Side-chain substitutions in a minibinder against CheW

An arginine on a loop marked one side of the binding site on CheW, a chemotaxis coupling protein from Bacteroidota. The rest of the site combined nonpolar side chains, accessible backbone groups and several acidic residues. All structures and outcomes described here were computed from models of the interface, and none was measured.

Target sequence: MNVLQQADSYLTFTLDTGLFAVNVTRVLEILEIKPLVKVPMSPLFMRGVINLRGNILPVIDARIKFGMADTPFTIDSCIIVMGIGSGKDPLLVGVLVDSVREVIEIREADIQPFTGIGAFCNSELIVGMGNTGDNFAMILDPDKVFAADELIILAAAS

Starting binder sequence: MPPSELPPEGRRAFEALDDAFDEAIREAYREAGGDPERFRELYREAMRAYHRIFVELLKKFYRR

Computed backbone of the complex, before any changes:
Amino acid sequence: MNVLQQADSYLTFTLDTGLFAVNVTRVLEILEIKPLVKVPMSPLFMRGVINLRGNILPVIDARIKFGMADTPFTIDSCIIVMGIGSGKDPLLVGVLVDSVREVIEIREADIQPFTGIGAFCNSELIVGMGNTGDNFAMILDPDKVFAADELIILAAAS
Amino acid sequence: MPPSELPPEGRRAFEALDDAFDEAIREAYREAGGDPERFRELYREAMRAYHRIFVELLKKFYRR
């Protein structure tokens, strides 16, 4: 029986002072910052919507959703378009991040369970801590961070 | 790094992918002939092909 070391590719990005990662298979586009149309009565973490190829996407500020500092955006800021859902028709969401870093390979054996010590106590939103060699990245599961029924409600309210 | 900071080869590759996807969507619209179920099916196929290439471009141009 062959035992193979499995590794997936992750896109790393920053929120405030933290390093985060998402599986690249969940990333559909990376956009530069663009003007957002605010939706009245939407939650604070919903910064607005954008039009992407005729599709209206909600744009979520992950720093606000996680209770982090939301300093003004810079020229390094990006919108990562992620797919939410396991089906063939994922919901698309734009995620504002402070910077996009790089794609890295993280072996499953190098992912440690997240204990929740500190700012992210008992977080079900985190897959784990991935060892990048010099640092750790907090690996997010988009389906858990951006619940599909939450996104549908936001889209309906627009 | 925002897309505008990619090396020229990377920027051109992502732009070409975007152009190809836009053309695939226009072809899907024409082929569907106003049938929304057929359009949705063709759009899904185009998106799947786009995403496969997009992931490869990420791996190639967003690595260190």

The 64-residue binder had two helices. Helix 1 met the loop arginine, CheW Arg53, through Asp18, Phe21 and Asp22, while helix 2 lay along the target from Val24 to Ile30. Both terminal loops also reached CheW. Each step was made on, and compared with, the best design so far, called the current lead.

1. P3K/L58Q replaced binder Pro3, which rested against target Ile30, Leu31 and Glu32, and Leu58 in helix 2, which covered target Val24, Val27 and Ile30. The predicted effect was strongly negative, and the starting design was kept. No reliable bound arrangement emerged. Polar side chains probably suited these largely nonpolar contacts poorly, although the substitutions were not separated.

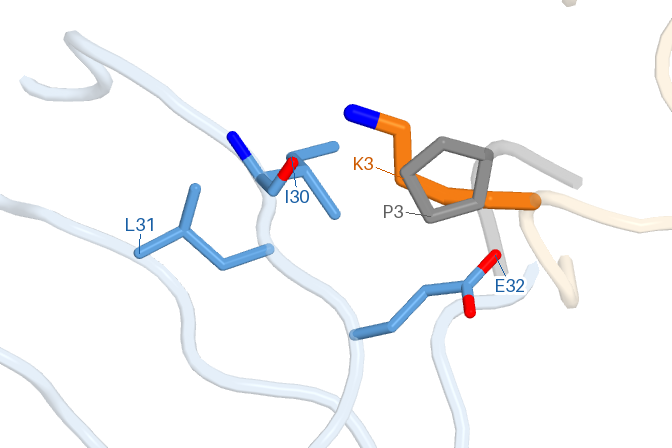
P3K overlaid on the earlier pose near target Ile30, Leu31 and Glu32, with the old side chain gray, the new one orange and target residues blue. Dashes in these pictures mark polar contacts in a single prediction; the discussion ignores those that don't recur across predictions.

2. F54L/L58F swapped two side chains of helix 2. Phe54 had lain against target Val27, Leu28 and Glu29, next to the patch under Leu58. This had a large negative predicted effect and was discarded. The variant could not be placed on CheW with confidence, suggesting that side-chain shape mattered here as well as hydrophobicity.

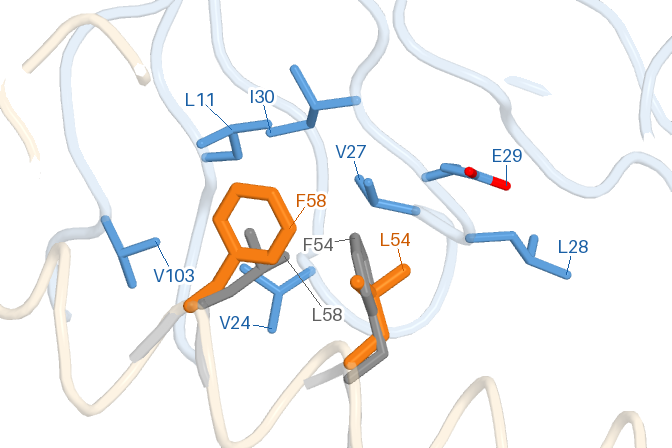
F54L/L58F overlaid on the earlier pose, with target Val24, Val27, Leu28 and Ile30.

3. E5Q neutralized a glutamate in the binder's N-terminal loop that sat close to target Asp76. The predicted effect was positive, and the variant became the current lead. Gln5 hydrogen-bonded to target Asp76 and the backbone of Ile75. The amide probably helped by replacing repulsion between carboxylates with a hydrogen-bond donor of similar size, despite some lost packing elsewhere.

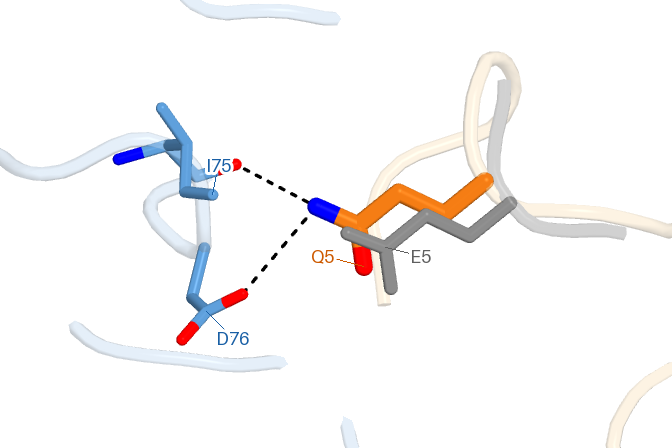
E5Q beside target Ile75 and Asp76.

4. In M1L/H51Q/K59M, binder Met1 had paired backbones with target Val100, and Lys59 had grazed target Ser9 and Val103. His51 in helix 2 had hydrogen-bonded to the target backbone at Thr25 and Val27 and leaned on Thr25 and Leu28. The predicted effect was strongly negative, leaving the lead unchanged. Leu1 and Met59 behaved much as before, but Gln51 lost target Thr25, and binder Gln5 lost its bond to target Asp76. Removing the histidine's bridge between backbone groups was a plausible, unisolated cause.

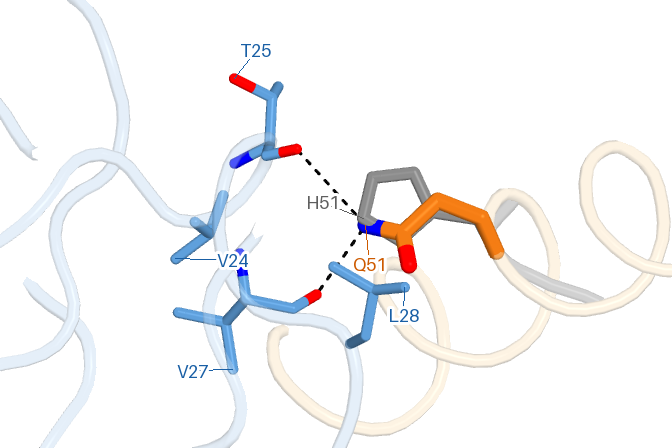
H51Q with target Val24, Thr25, Val27 and Leu28.

5. M1P/Y50H changed the same Met1 and, in helix 2, a tyrosine hydrogen-bonded to the backbone of target Leu28. With a positive predicted effect, the pair entered the current lead. Both old hydrogen bonds disappeared, and the new residues only brushed CheW, His50 near target Leu28, Glu29 and Arg53. Elsewhere, binder Tyr43 bonded to target Asn55, and binder Pro2 and Phe54 reached target Glu32 and Ile30, respectively. The benefit may therefore have come indirectly, from a resettled interface.

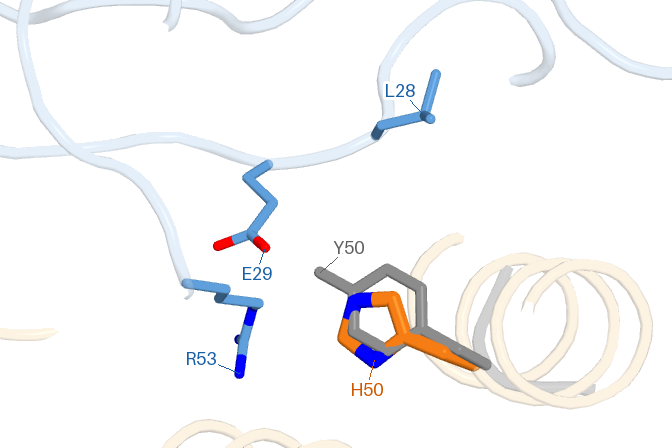
Y50H near target Leu28, Glu29 and Arg53.

6. S4H/R44N/L58I altered binder Ser4, hydrogen-bonded to target Glu32; Arg44, which touched target Lys88 and formed a salt bridge with Asp89; and Leu58, seated on target Val24 and Val27. The predicted effect was negative, so the lead stood. His4 still bonded to Glu32, Asn44 made a neutral hydrogen bond to Asp89, and Ile58 traded target Val27 for Val103. Either the lost charge pair or the altered branching could have contributed.

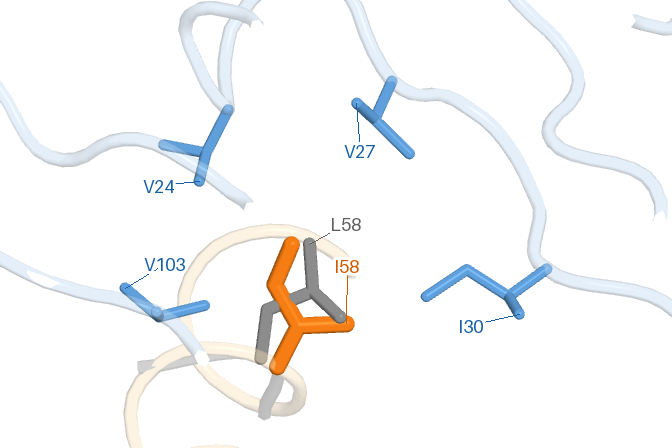
L58I among target Val24, Val27, Ile30 and Val103.

7. F54Y added a hydroxyl to the helix 2 ring that spanned target Val27 through Ile30. Its predicted effect was negative, and the lead was retained. Tyr54 hydrogen-bonded to the backbone of target Ile30 but packed only against Leu28 and Glu29. In this background, the new bond apparently did not repay the lost nonpolar contact.

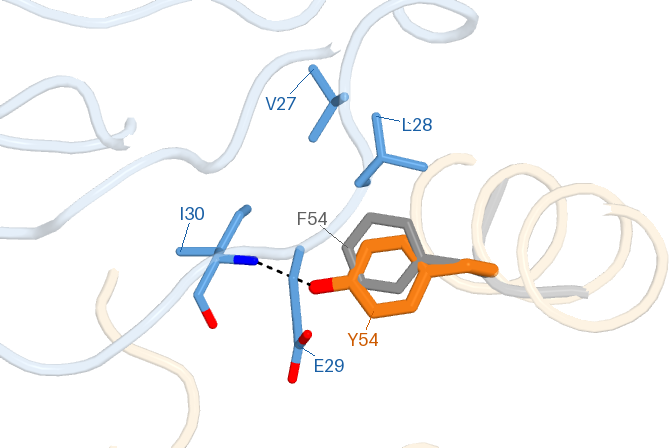
F54Y against target Val27, Leu28, Glu29 and Ile30.

8. D18S/F54Y/L58F changed Asp18 in helix 1, salt-bridged to target Arg53 but close to Glu29, together with binder Phe54 and Leu58 on the nonpolar patch around target Val27. A strongly negative predicted effect ruled the set out. Ser18 hydrogen-bonded to Arg53, Tyr54 behaved as in step 7, and Phe58 extended to target Ile30 and Val103. The lost salt bridge or crowding between the neighboring rings may have outweighed that wider contact.

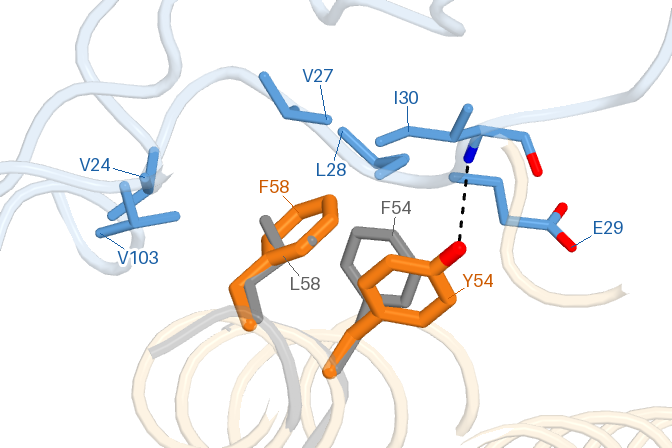
F54Y/L58F with target Val24, Val27, Ile30 and Val103.

9. Q5V replaced the binder glutamine that hydrogen-bonded to the backbone of target Ile75. The predicted effect was large and negative, and Gln5 stayed. Valine found no lasting contact, and binder Pro2 and Ser4 both let go of target Glu32. This suggested that the glutamine helped position the whole N-terminal loop.

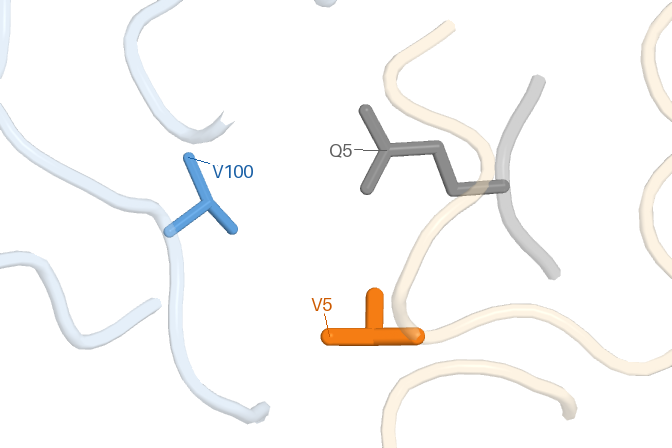
Q5V near target Val100, with the earlier binder overlaid on the new pose.

10. L17A/R26A shortened two helix 1 side chains, neither in steady contact with CheW. The predicted effect was neutral, and the lead was not replaced. The alanines also stayed clear of the target, which probably explained the tolerance. A new hydrogen bond from binder His50 to target Glu29 brought no evident gain.

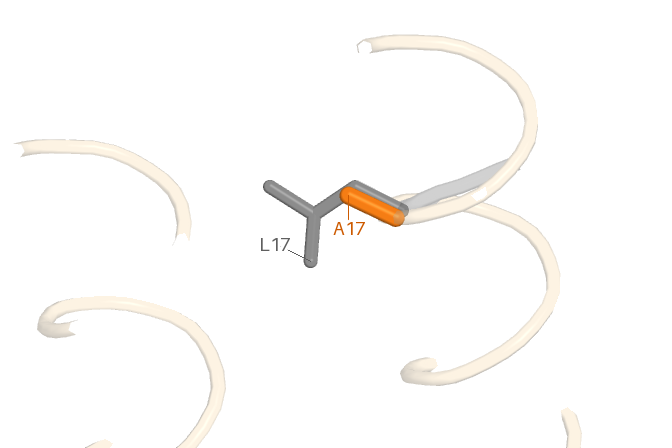
L17A, with no target residue near enough to be drawn.

11. P3T exchanged the binder proline resting on target Ile30 for threonine. The predicted effect was negative, so the proline remained. Thr3 bonded to the Ile30 backbone through both its backbone and its side chain, but binder Gln5 lost its bond to target Ile75, and binder Phe54 lost Ile30. The new bonds may have come at the cost of a loop shape set by proline.

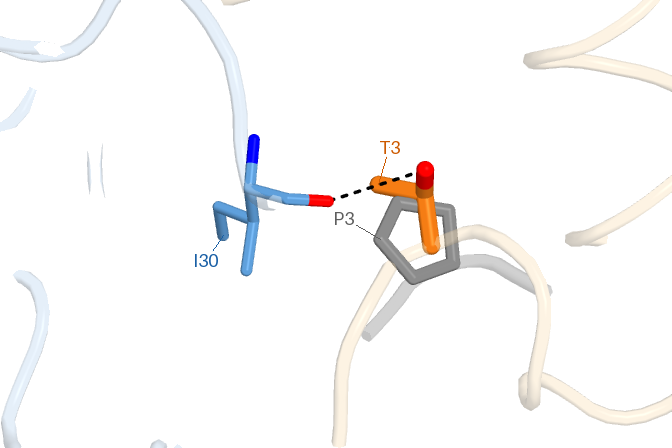
P3T beside target Ile30.

12. H50M replaced the helix 2 histidine that lightly touched target Leu28, Glu29 and Arg53. The substitution was dropped after a negative predicted effect. Met50 made no persistent contact, and binder Phe54 came away from target Ile30. A compact polar ring may have suited the charged surroundings better, though such faint contacts explained little.

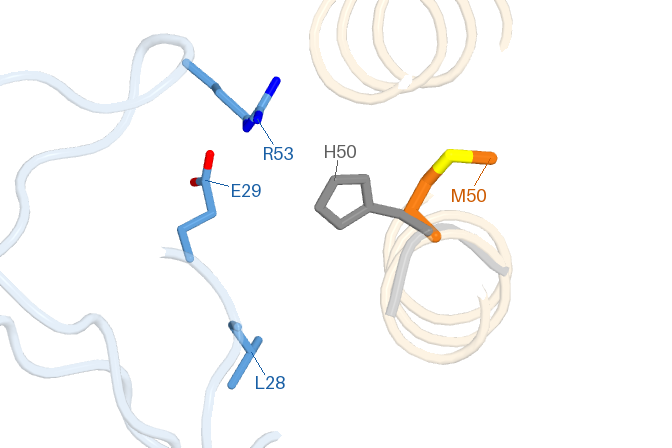
H50M near target Leu28, Glu29 and Arg53.

13. Q5I put isoleucine in place of the binder glutamine bonded to the backbone of target Ile75. The predicted effect was negative, and the lead held. Ile5 only skimmed target Val100 and Arg101, binder Pro2 and Ser4 lost target Glu32, and Pro2 also left target Cys78. As with valine, a side chain unable to hydrogen-bond seemed to let the loop shift.

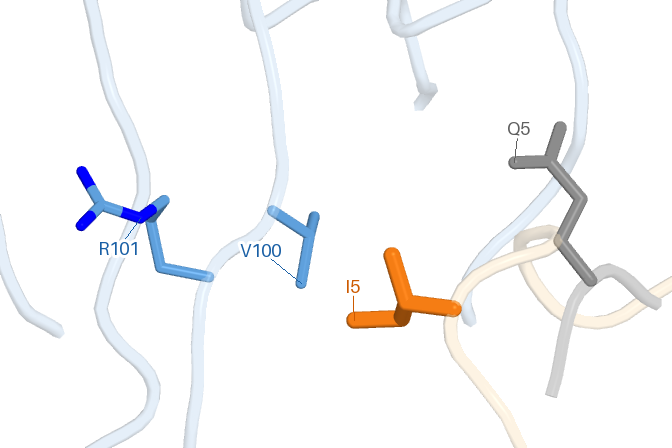
Q5I near target Val100 and Arg101, with the earlier binder overlaid on the new pose.

14. S4H/K60Y/Y62F involved binder Ser4, bonded to target Glu32; Lys60, which had no steady partner; and Tyr62 in the C-terminal loop, which lay on target Val100, Glu102 and Val103 and paired backbones with Val103. The combined predicted effect was negative, and none was kept. Phe62 preserved the tyrosine's contacts, and Tyr60 stayed free. His4 turned to target Ile75 and Asp76, while binder Pro2 and Gln5 lost their holds, pointing to the N-terminal loop as the likelier cause.

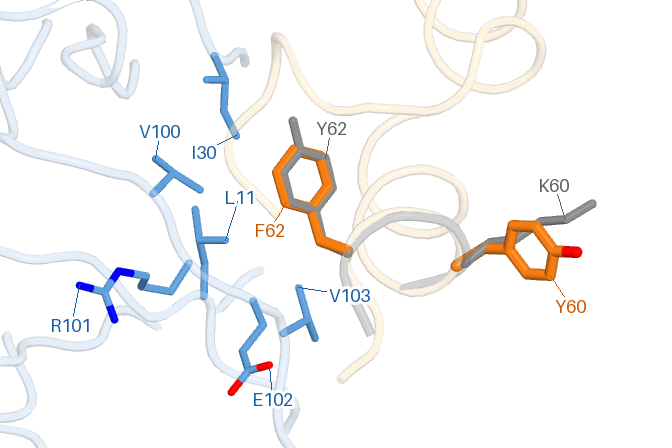
K60Y/Y62F with target Ile30, Val100, Glu102 and Val103.

15. E15K/M47Q/F54Y changed Glu15 in helix 1, which had no steady contact; Met47 in helix 2, which touched target Leu28; and Phe54, lying across target Val27 through Ile30. The predicted effect was positive, and all three passed into the current lead. Tyr54 again bonded to the Ile30 backbone, Gln47 merely grazed target Leu92, and Lys15 remained unpaired. Binder Arg48 gained a salt bridge with target Asp89 and took over contact with Lys88. Because F54Y alone had been unfavorable, one or both companions presumably mattered, perhaps by letting helix 2 resettle or by complementing the acidic target at a distance.

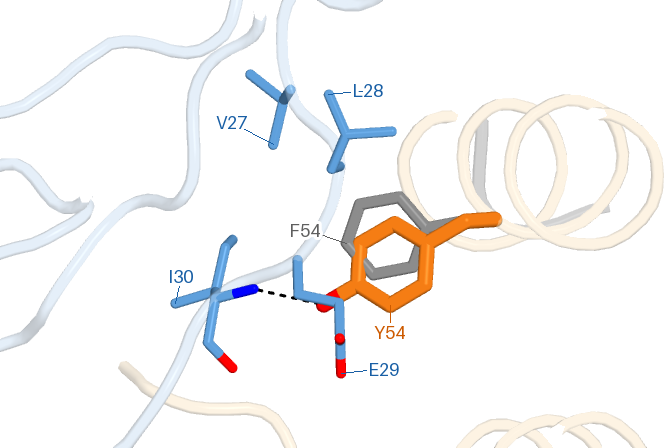
F54Y alongside target Val27, Leu28, Glu29 and Ile30.

16. Y43S/H50M/Y54N fell entirely in helix 2. Tyr43 had bonded to target Asn55, His50 had touched target Glu29, and Tyr54 had covered target Leu28 and Glu29 while bonding to Ile30. The predicted effect proved strongly negative, and the lead was kept. Ser43 and Met50 made no stable contact, and Asn54 reached only target Leu28, touching it and bonding to its backbone. Removing the rings probably left this face underfilled.

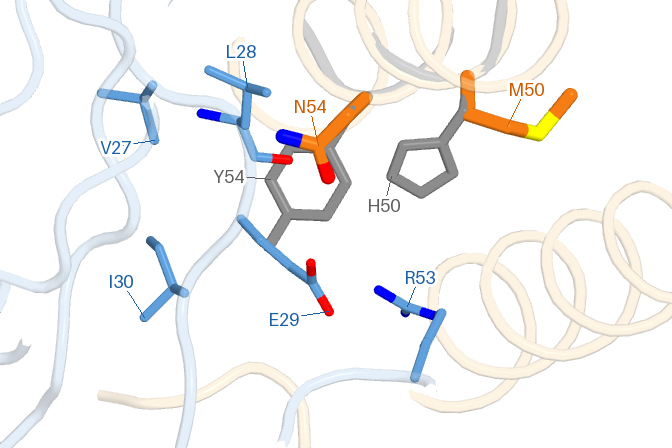
H50M/Y54N with target Leu28, Glu29, Ile30 and Arg53.

17. R48Y/H51Y placed tyrosines at binder Arg48, which touched target Lys88 and paired with Asp89, and His51, which bridged the target backbone at Thr25 and Val27. A large negative predicted effect left the lead in place. Tyr48 and Tyr51 rested on target Lys88 and Leu28, respectively, but the salt bridge and backbone bonds were gone. Aromatic packing apparently could not replace those polar interactions.

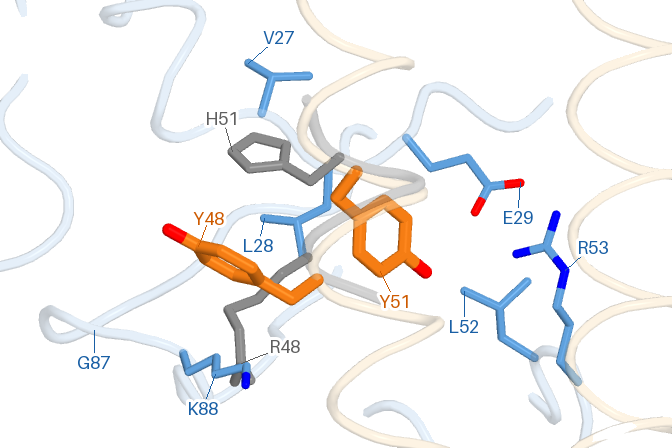
R48Y/H51Y near target Val27, Leu28 and Lys88.

18. Y43F/R64K changed binder Tyr43, bonded to target Asn55, and the terminal Arg64, which formed salt bridges with target Glu102 and Asp134 and bonded to the Thr132 backbone. The predicted effect was negligible, and the lead stayed. Phe43 only brushed target Arg53 and Asn55, while Lys64 lay against target Glu102 and Ile104. The lost polar links seemed to contribute little, possibly because water competed for them.

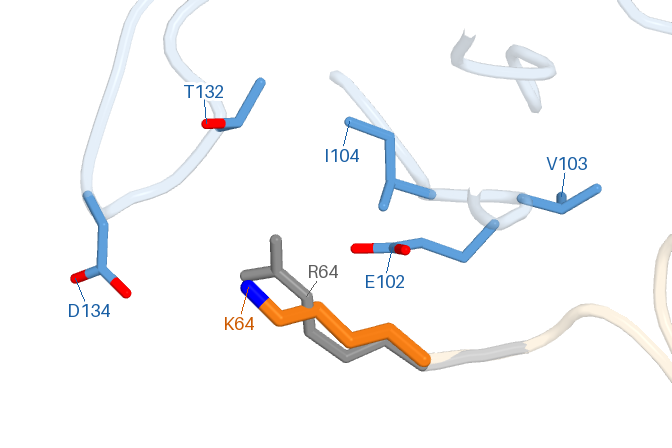
R64K with target Glu102, Ile104, Thr132 and Asp134.

19. P3F/D22L/K59M replaced binder Pro3, on target Ile30; Asp22, salt-bridged to target Arg53; and Lys59, against target Ser9. The predicted effect was negative, and the set was not adopted. Phe3 scarcely reached Ile30, Leu22 touched Arg53 without a charge pair, and Met59 added target Val24. Binder Ser4 also lost its bond to target Glu32. The missing salt bridge and the disturbed loop were both plausible causes.

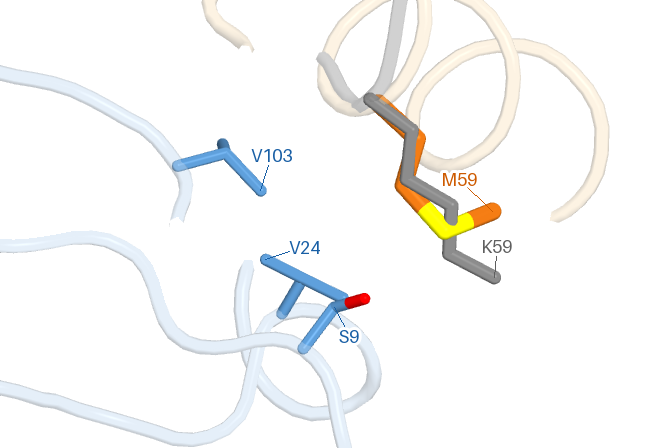
K59M near target Ser9, Val24 and Val103.

The best design overall came from step 15 and carried M1P/E5Q/E15K/M47Q/Y50H/F54Y. Relative to the start, the predicted effect was strongly positive, and the interface was modelled with confidence.

Final binder sequence: PPPSQLPPEGRRAFKALDDAFDEAIREAYREAGGDPERFRELYREAQRAHHRIYVELLKKFYRR

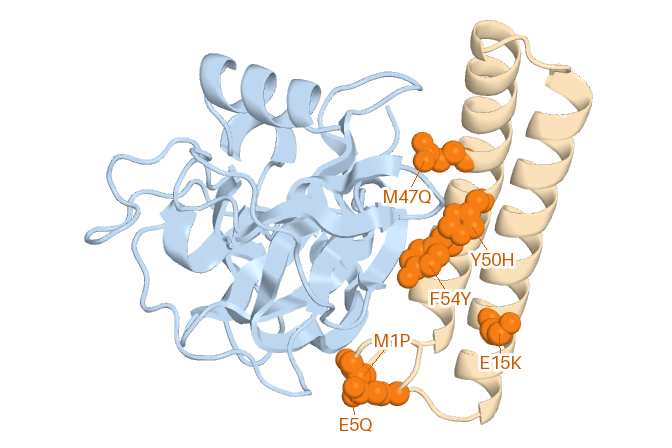
The final complex, with CheW pale blue, the binder pale orange and side chains that differ from the start as orange spheres.

The predictions favored a binder whose helix 2 fitted closely over CheW Val24 through Ile30: histidine at 51 to bridge backbone groups, an aromatic ring at 54, and leucine at 58 on the target valines. Tyrosine at 54 was favored only alongside E15K/M47Q, and histidine outperformed methionine at 50. In the N-terminal loop, the models preferred Pro3 on target Ile30, Ser4 at target Glu32, and a neutral hydrogen-bonding glutamine at 5 near target Ile75 and Asp76. The favored design also held target Arg53 with binder Asp18 and Asp22, paired binder Arg44 and Arg48 with target Asp89, and laid an aromatic residue at 62 against target Val103, although these roles were not tested singly.

The predictions disfavored acidic or branched nonpolar residues at binder position 5 and threonine at 3. Combinations that replaced His51 or Leu58, removed the ring at 54, or broke the salt bridges to target Arg53 or Asp89 also fared poorly. Added hydrogen bonds or bulk did not reliably improve predicted binding when existing contacts were given up in exchange.